Binding this target means covering two kinds of surface at once. An oily patch calls for nonpolar side chains, while the lysines and arginines around it call for negative charge, and a binder must satisfy both from one small helical scaffold. The target is a rubrerythrin family protein from Bacillota, and the binder is a 70-residue minibinder. Every effect described here is a structure prediction model's judgement of the interface; nothing was tested in the laboratory.

Target sequence: MNPMDCKQAQNVWSRVMAAQTAAPCTNAEKAPEKTARTQQAPAVSITPEQVMQAMHEELCDAETYRCLAARMSGCARKTLLAISHDERCHAKKLGAIYFLLTGKKACPKKPENPCITCNAETLRRQYQRELSAREHYEALAPMSGARACTMRELALDECRHAQSIYELLQSCL

Starting binder sequence: GKERARRLAERGVAFVEAQGFDAAETRRSAESFIAQAEDDDDLVERVRFVMQLLFREQFPERAAELERLR

The predicted pose of the binder on its target:
Amino acid sequence: MNPMDCKQAQNVWSRVMAAQTAAPCTNAEKAPEKTARTQQAPAVSITPEQVMQAMHEELCDAETYRCLAARMSGCARKTLLAISHDERCHAKKLGAIYFLLTGKKACPKKPENPCITCNAETLRRQYQRELSAREHYEALAPMSGARACTMRELALDECRHAQSIYELLQSCL
Amino acid sequence: GKERARRLAERGVAFVEAQGFDAAETRRSAESFIAQAEDDDDLVERVRFVMQLLFREQFPERAAELERLR
């Protein structure tokens, strides 16, 4: 049953992702014209502070996944350790961007140890954080110039992390 | 270490010069990054990311070649 659960979870995730992209906020059909689409930011460049904040958040998430993995075993542990590793790689890439913007080494704040009392609640919170991170990197991409491709790659990784967490919540919890 | 990181950076600079482009800013950026960086187990990987970003700006179709330089 476990292998079938994993494939079914992937199918559900595909429909959720399609619904998110294909389901416009139609119920918000009021006089909100296209002018409410401030998704097109003015020609404002990404700032080093935005990059540093993203670095900090990636490092905090990496630590949370590491601590979650320590509380689990088997496939869940392996998955969470892989996500934790990806988040640390994201922080390194953001550190490189910070350096290219400023000429200076990035020194992000050290993440605090997470307080994990319930694994499932923490996973549900991390799921929402991954979705928010995807949206954030997608919003940063048009502000990033030559680094837009990198921001979109980070967004795709966050989407994959959200999918992995969803599958854990469906099959392990 | 830093010596492996410098060799990776020099291969990237040599690649830019071989294409006929001015690599002065690439060299300066890589040398400055390595000088400021802590010499830890991740340094070569961090330098690879810096070089990858610089390369994507200059040669988007060829960035994968830089990722394979060591």
């Amino acid at each position: 049953m476990n292998p079938m659960d994993c494939k079914q979870a992937q199918n559900v995730w595909s429909r959720v992702m399609a619904a998110q992209t294909a389901a416009p906020c139609t119920n918000a059909e009021k006089a909100p014209e296209k002018t409410a689409r401030t998704q097109q930011a003015p020609a404002v460049s990404i700032t080093p502070e935005q990059v540093m904040q993203a670095m900090h958040e990636e490092l905090c998430d990496a630590e949370t996944y590491r601590c979650l993995a320590a509380r689990m075993s088997g496939c869940a542990r392996k998955t969470l350790l892989a996500i934790s590793h990806d988040e640390r790689c994201h922080a390194k890439k953001l550190g490189a961007i910070y350096f290219l913007l400023t000429g200076k080494k990035a020194c992000p704040k050290k993440p605090e140890n997470p307080c994990i009392t319930c694994n499932a609640e923490t996973l549900r919170r991390q799921y929402q954080r991954e979705l928010s991170a995807r949206e954030h990197y997608e919003a940063l991409a048009p502000m990033s110039g030559a680094r837009a491709c990198t921001m979109r790659e980070l967004a795709l990784d966050e989407c994959r992390h959200a999918q992995s967490i969803y599958e854990l919540l469906q099959s392990c919890l | 270490g830093k010596e492996r990181a410098r060799r990776l950076a020099e291969r990237g600079v040599a690649f830019v010069e071989a294409q006929g482009f001015d690599a002065a800013e690439t060299r300066r950026s890589a040398e400055s990054f390595i000088a400021q960086a802590e010499d830890d187990d991740d340094l070569v990987e961090r330098v690879r990311f810096v070089m990858q970003l610089l390369f994507r700006e200059q040669f988007p179709e060829r960035a994968a070649e830089l990722e394979r330089l060591r």

On the target, Ala96, Ile97, Phe99 and Leu100 formed the oily patch. Lys92, Lys93, Lys105 and Arg147 supplied positive charge, and Glu153 was a lone acid nearby. The binder's helix 3 did most of the work: its Leu53 sat on the oily patch, its Asp42 and Glu45 paired with Lys92, and its Arg56 reached Thr150 and Glu153. Helix 2 added Phe33, against Phe99.

The first variant combined F33Y, in helix 2, with V44P, near the start of helix 3. It outperformed the parent sequence in silico and became the new parent. Tyr33 still packed on the target's Phe99, as Phe33 had, and residue 44 had no steady contact before or after. The pose shifted, bringing the binder's Val50 onto Phe99. Because the mutations came together, the gain cannot be assigned to either.

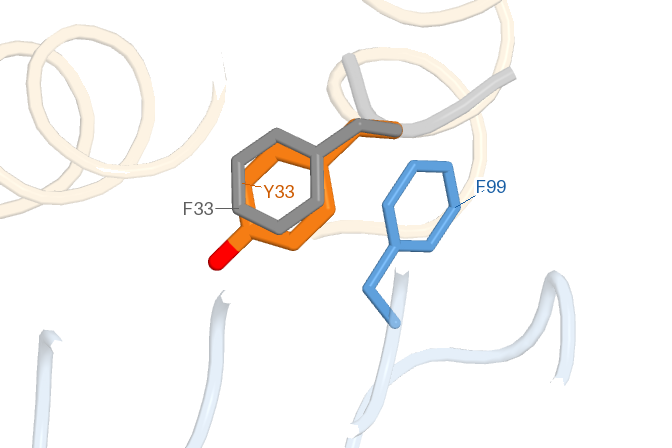
Close-up of F33Y beside the target's Phe99, with the old side chain in gray, the new one in orange and the target in blue. Dashes in these pictures mark polar contacts in a single prediction; some don't hold up in repeat predictions, and the text doesn't count them.

Next came R11E, in helix 1. Predicted binding was stronger, and the mutation was kept. Arg11 had made no steady contact, whereas Glu11 packed on the target's Met4. The target's Arg15 also lies nearby, so exchanging a positive charge for a negative one probably suited this corner better.

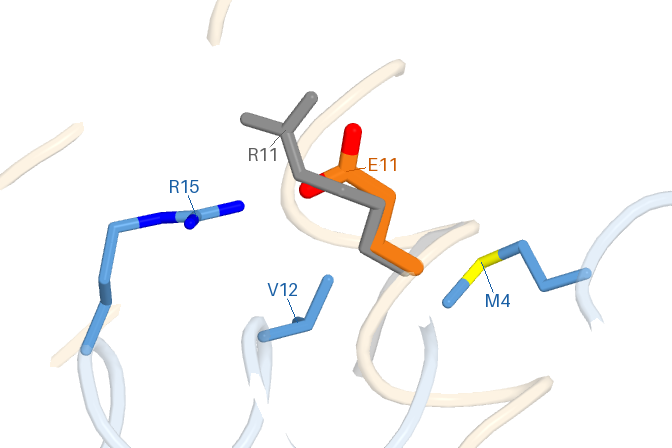
Close-up of R11E near the target's Met4, Val12 and Arg15, with the old binder laid onto the new pose.

R56M changed a residue in the second half of helix 3. The variant underperformed by a wide margin in silico, so the parent sequence stood. Arg56 had hydrogen-bonded to the target's Thr150 and formed a salt bridge with Glu153; Met56 merely packed on Ala146. An uncharged side chain cannot pair with Glu153, which likely explains much of the loss.

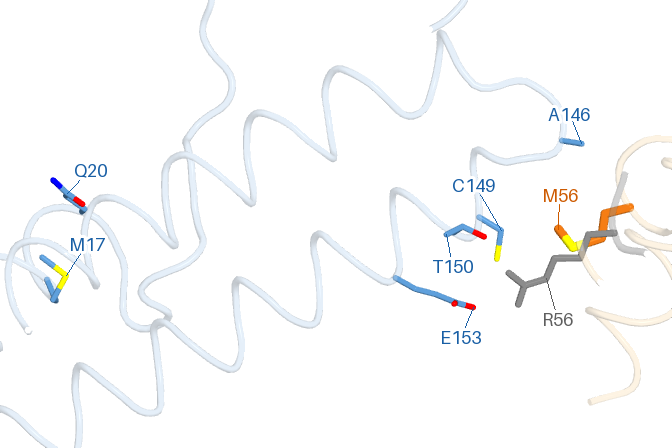
Close-up of R56M, with the target's Met17, Gln20, Ala146, Cys149, Thr150 and Glu153.

With R46Q, the mutation fell in the first half of helix 3. This variant outperformed the parent sequence and replaced it. Both Arg46 and Gln46 packed on the target's Lys92, but glutamine did so without setting one positive charge beside another, a plausible source of the gain. The pose also shifted, and the binder's Tyr33 and Ala37 now touched Lys105.

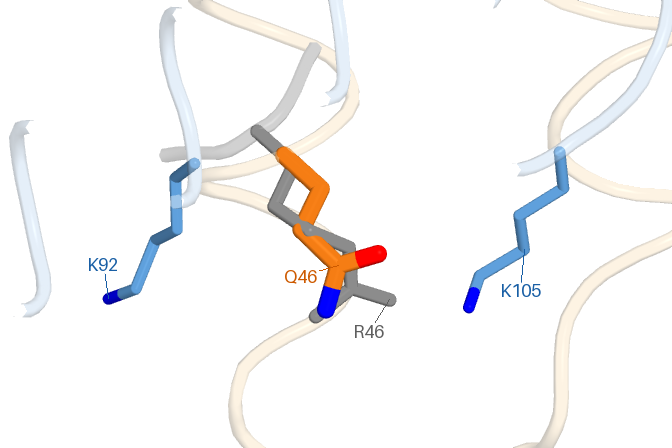
Close-up of R46Q, with the target's Lys92 and Lys105.

D42I altered the start of helix 3. Predicted binding was far weaker, and the mutation was dropped. Asp42 had both packed on and formed a salt bridge with the target's Lys92; Ile42 kept only the packing. Losing the charge pair probably hurt, although the pose also moved and contacts with Lys104 and Lys105 disappeared.

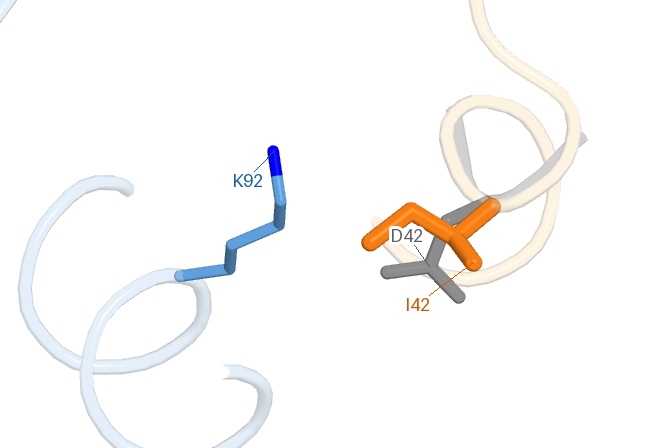
Close-up of D42I at the target's Lys92, with the old binder laid onto the new pose.

E45Y + F49E changed neighboring turns of helix 3. The variant scored level with the parent sequence, which was retained. Tyr45 still packed on the target's Lys92 but gave up Glu45's salt bridge, while Glu49 gained one with Lys93. One charge pair may have made up for the other, but the separate effects remain unknown.

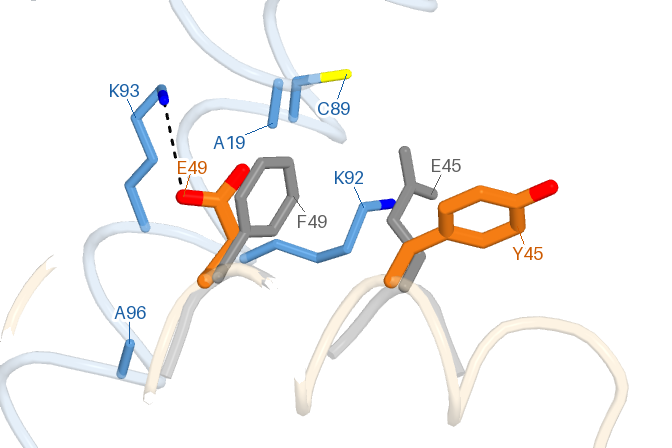
Close-up of E45Y + F49E, with the target's Ala19, Cys89, Lys92, Lys93 and Ala96.

L53I exchanged one nonpolar side chain for another in the middle of helix 3. The prediction hardly moved, and leucine stayed. Leu53 had packed on the target's Ala96 and Thr150; Ile53 turned to Lys93, Ile97 and Leu100. Similar size and oiliness probably let either residue fill this spot.

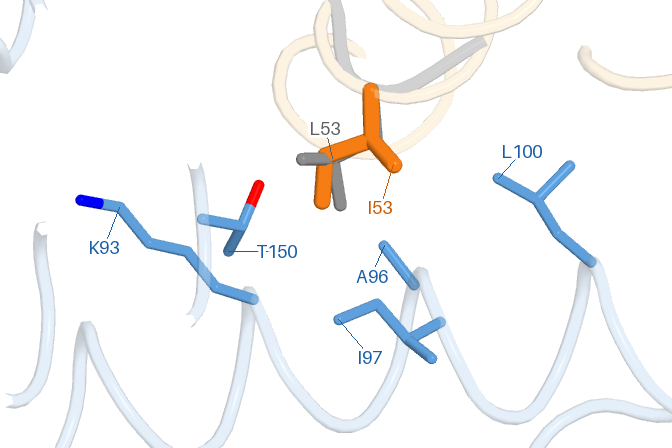
Close-up of L53I, with the target's Lys93, Ala96, Ile97, Leu100 and Thr150.

S32R + A37S paired a mutation in helix 2 with one in the loop after it. No clear change in predicted binding followed, and the parent sequence was kept. Arg32 lost most of Ser32's contact with the target's Phe99, while Ser37 kept Ala37's packing on Lys105 and added a hydrogen bond to it. These changes may have balanced, but they were not tested apart.

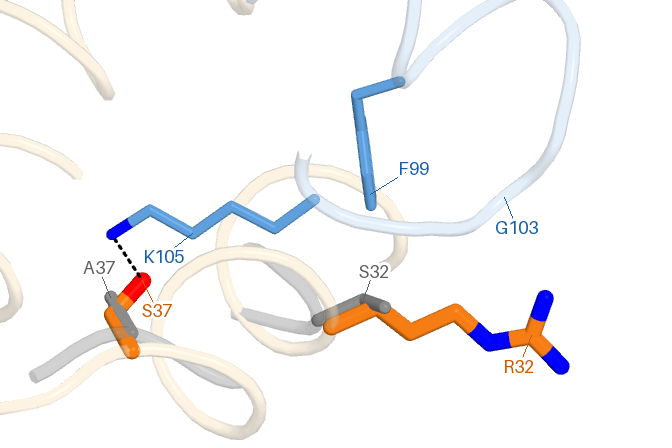
Close-up of S32R + A37S, with the target's Phe99, Gly103 and Lys105.

A18Q lay in helix 1, at the edge of the interface. The variant performed on a par with the parent sequence and was not carried forward. Ala18 had packed on the target's Met4, and Gln18 made no steady contact. New contacts elsewhere, including the binder's Gln52 on Trp13, may have compensated.

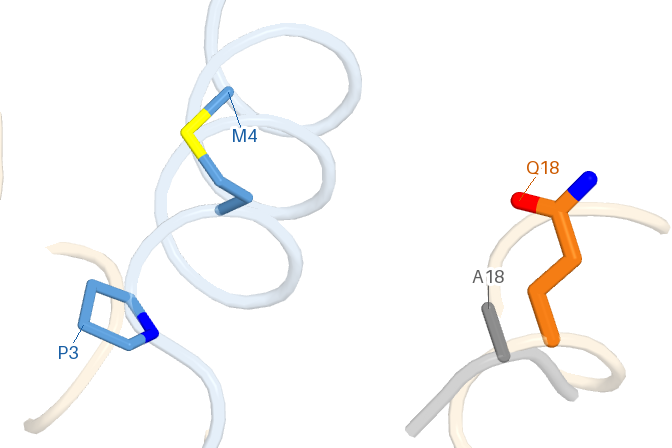
Close-up of A18Q, with the target's Pro3 and Met4.

Y33L + L53I joined a new change in helix 2 to the helix 3 mutation already seen alone. This pair underperformed the parent sequence, which remained in place. Leu33 still packed on the target's Phe99 and Lys105, but without an aromatic ring. Since L53I alone had made little difference, suspicion falls on Y33L, though an effect of the combination cannot be excluded. Arg56's hydrogen bond to Thr150 was also lost.

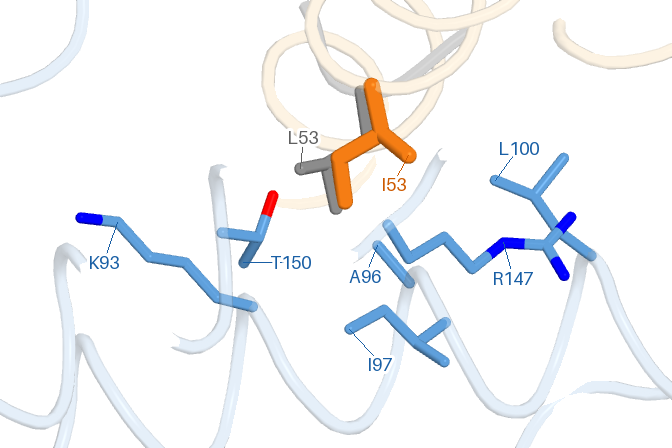
Close-up of L53I in the double variant, with the target's Lys93, Ala96, Ile97, Leu100, Arg147 and Thr150.

L53R put a charged residue at that same central position. Predicted binding was far weaker, and the parent sequence stood. The model could not settle on a reliable placement for the variant, so no new contacts can be read. A positive charge facing an oily patch with Lys93 close by is the likely problem.

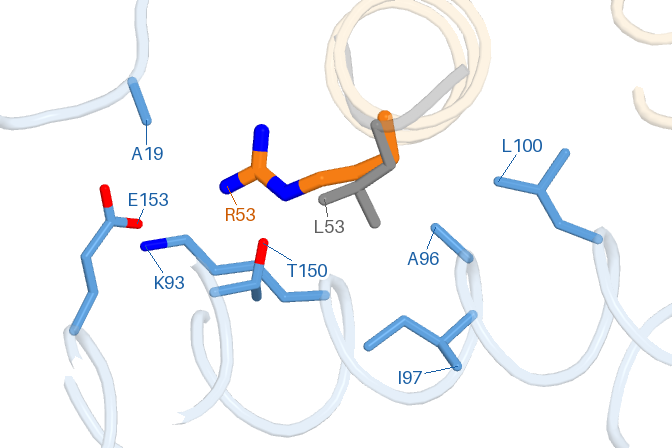
Close-up of L53R laid onto the earlier design's pose, with the target's Ala19, Lys93, Ala96, Ile97, Leu100, Thr150 and Glu153.

S29I enlarged a side chain in helix 2. It neither helped nor harmed appreciably in silico, and serine was retained. Ser29 had only grazed the target's Phe99; Ile29 grazed Phe99 and Leu100. The pose shifted, trading Glu11's salt bridge with Arg15 for new packing by the binder's Phe15 and Met51, so the added oiliness had no clear effect of its own.

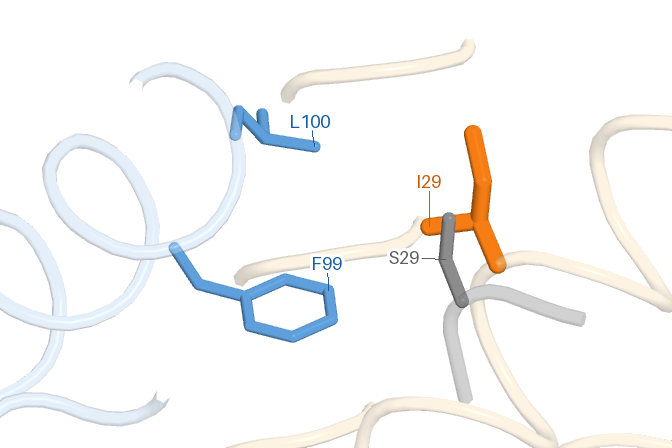
Close-up of S29I, with the target's Phe99 and Leu100.

E57V removed a negative charge from the second half of helix 3. The outcome was about even, and the parent sequence was kept. Glu57 had packed on the target's Ala146 and Arg147 and formed a salt bridge with Arg147; Val57 kept the packing alone. That retained contact may have been enough here.

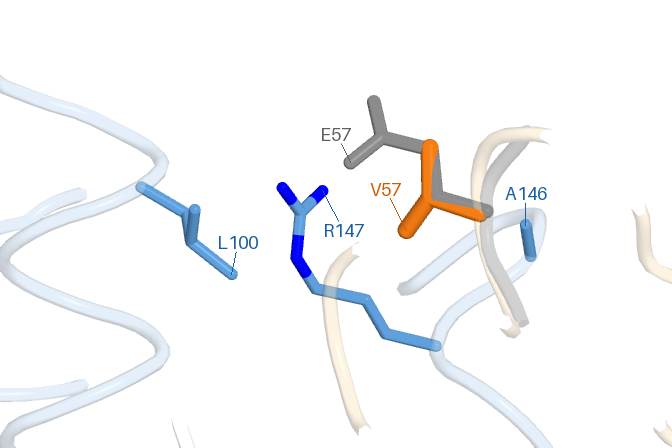
Close-up of E57V, with the target's Leu100, Ala146 and Arg147.

V50M + Q52F changed two nearby helix 3 residues. The variant underperformed severely in silico and was rejected. Met50 kept Val50's contacts with the target's Ala96 and Phe99 and added Leu100. Phe52, however, lost Gln52's hydrogen bond to the backbone of Met17 and its packing on Met17, Ala18 and Ala19. That loss is a likely contributor, but the mutations were never separated and the pose shifted too.

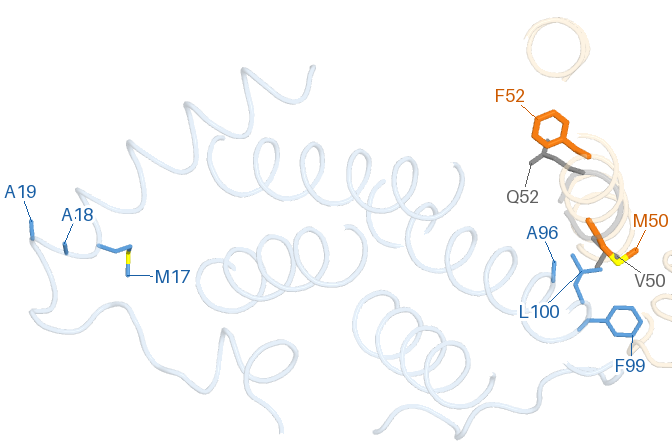
Close-up of V50M + Q52F, with the target's Met17, Ala18, Ala19, Ala96, Phe99 and Leu100.

E45D shortened an acidic side chain in helix 3. It came out nearly equal to the parent sequence, and glutamate remained. Asp45 preserved the salt bridge with the target's Lys92 but not the packing, which suggests that the charge sufficed at this position.

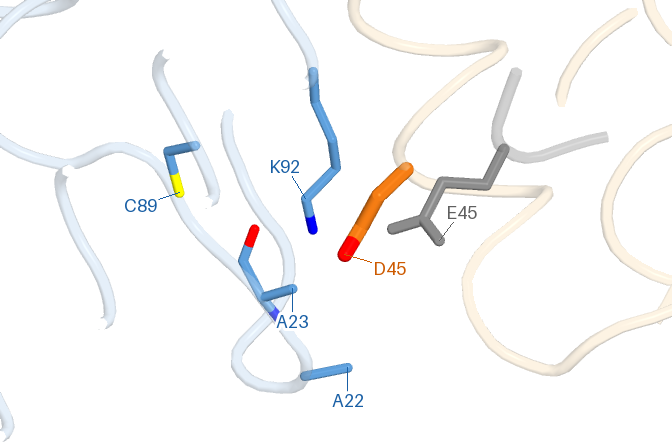
Close-up of E45D, with the target's Ala22, Ala23, Cys89 and Lys92.

The best design overall therefore carried F33Y + V44P, R11E and R46Q, and its predicted binding was far stronger than the starting binder's.

Final binder sequence: GKERARRLAEEGVAFVEAQGFDAAETRRSAESYIAQAEDDDDLPEQVRFVMQLLFREQFPERAAELERLR

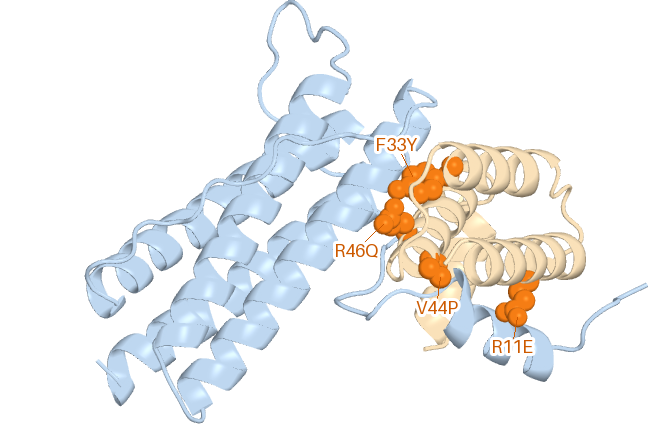
The whole final complex, with the target in pale blue, the binder in pale orange and the side chains that differ from the start as orange spheres.

For this target, the predictions favor a helix that sets a nonpolar residue on the oily patch and acids against the lysines. Position 53 wants a nonpolar side chain: leucine and isoleucine were interchangeable, and arginine was not tolerated. Position 42 wants an acid for Lys92, and position 56 wants arginine for Thr150 and Glu153. Near Lys92, position 46 did better neutral than positive, and position 11, by Arg15, did better with an acid than with arginine.

Other lessons are softer. An aromatic residue at 33 looks preferable to leucine, and Gln52 looks worth keeping, but both hints come from paired mutations. Positions 18, 29 and 57 tolerated the changes tried, as did 45 when glutamate became aspartate. The things to avoid are stripping the charge from 42 or 56 and burying a charge at 53.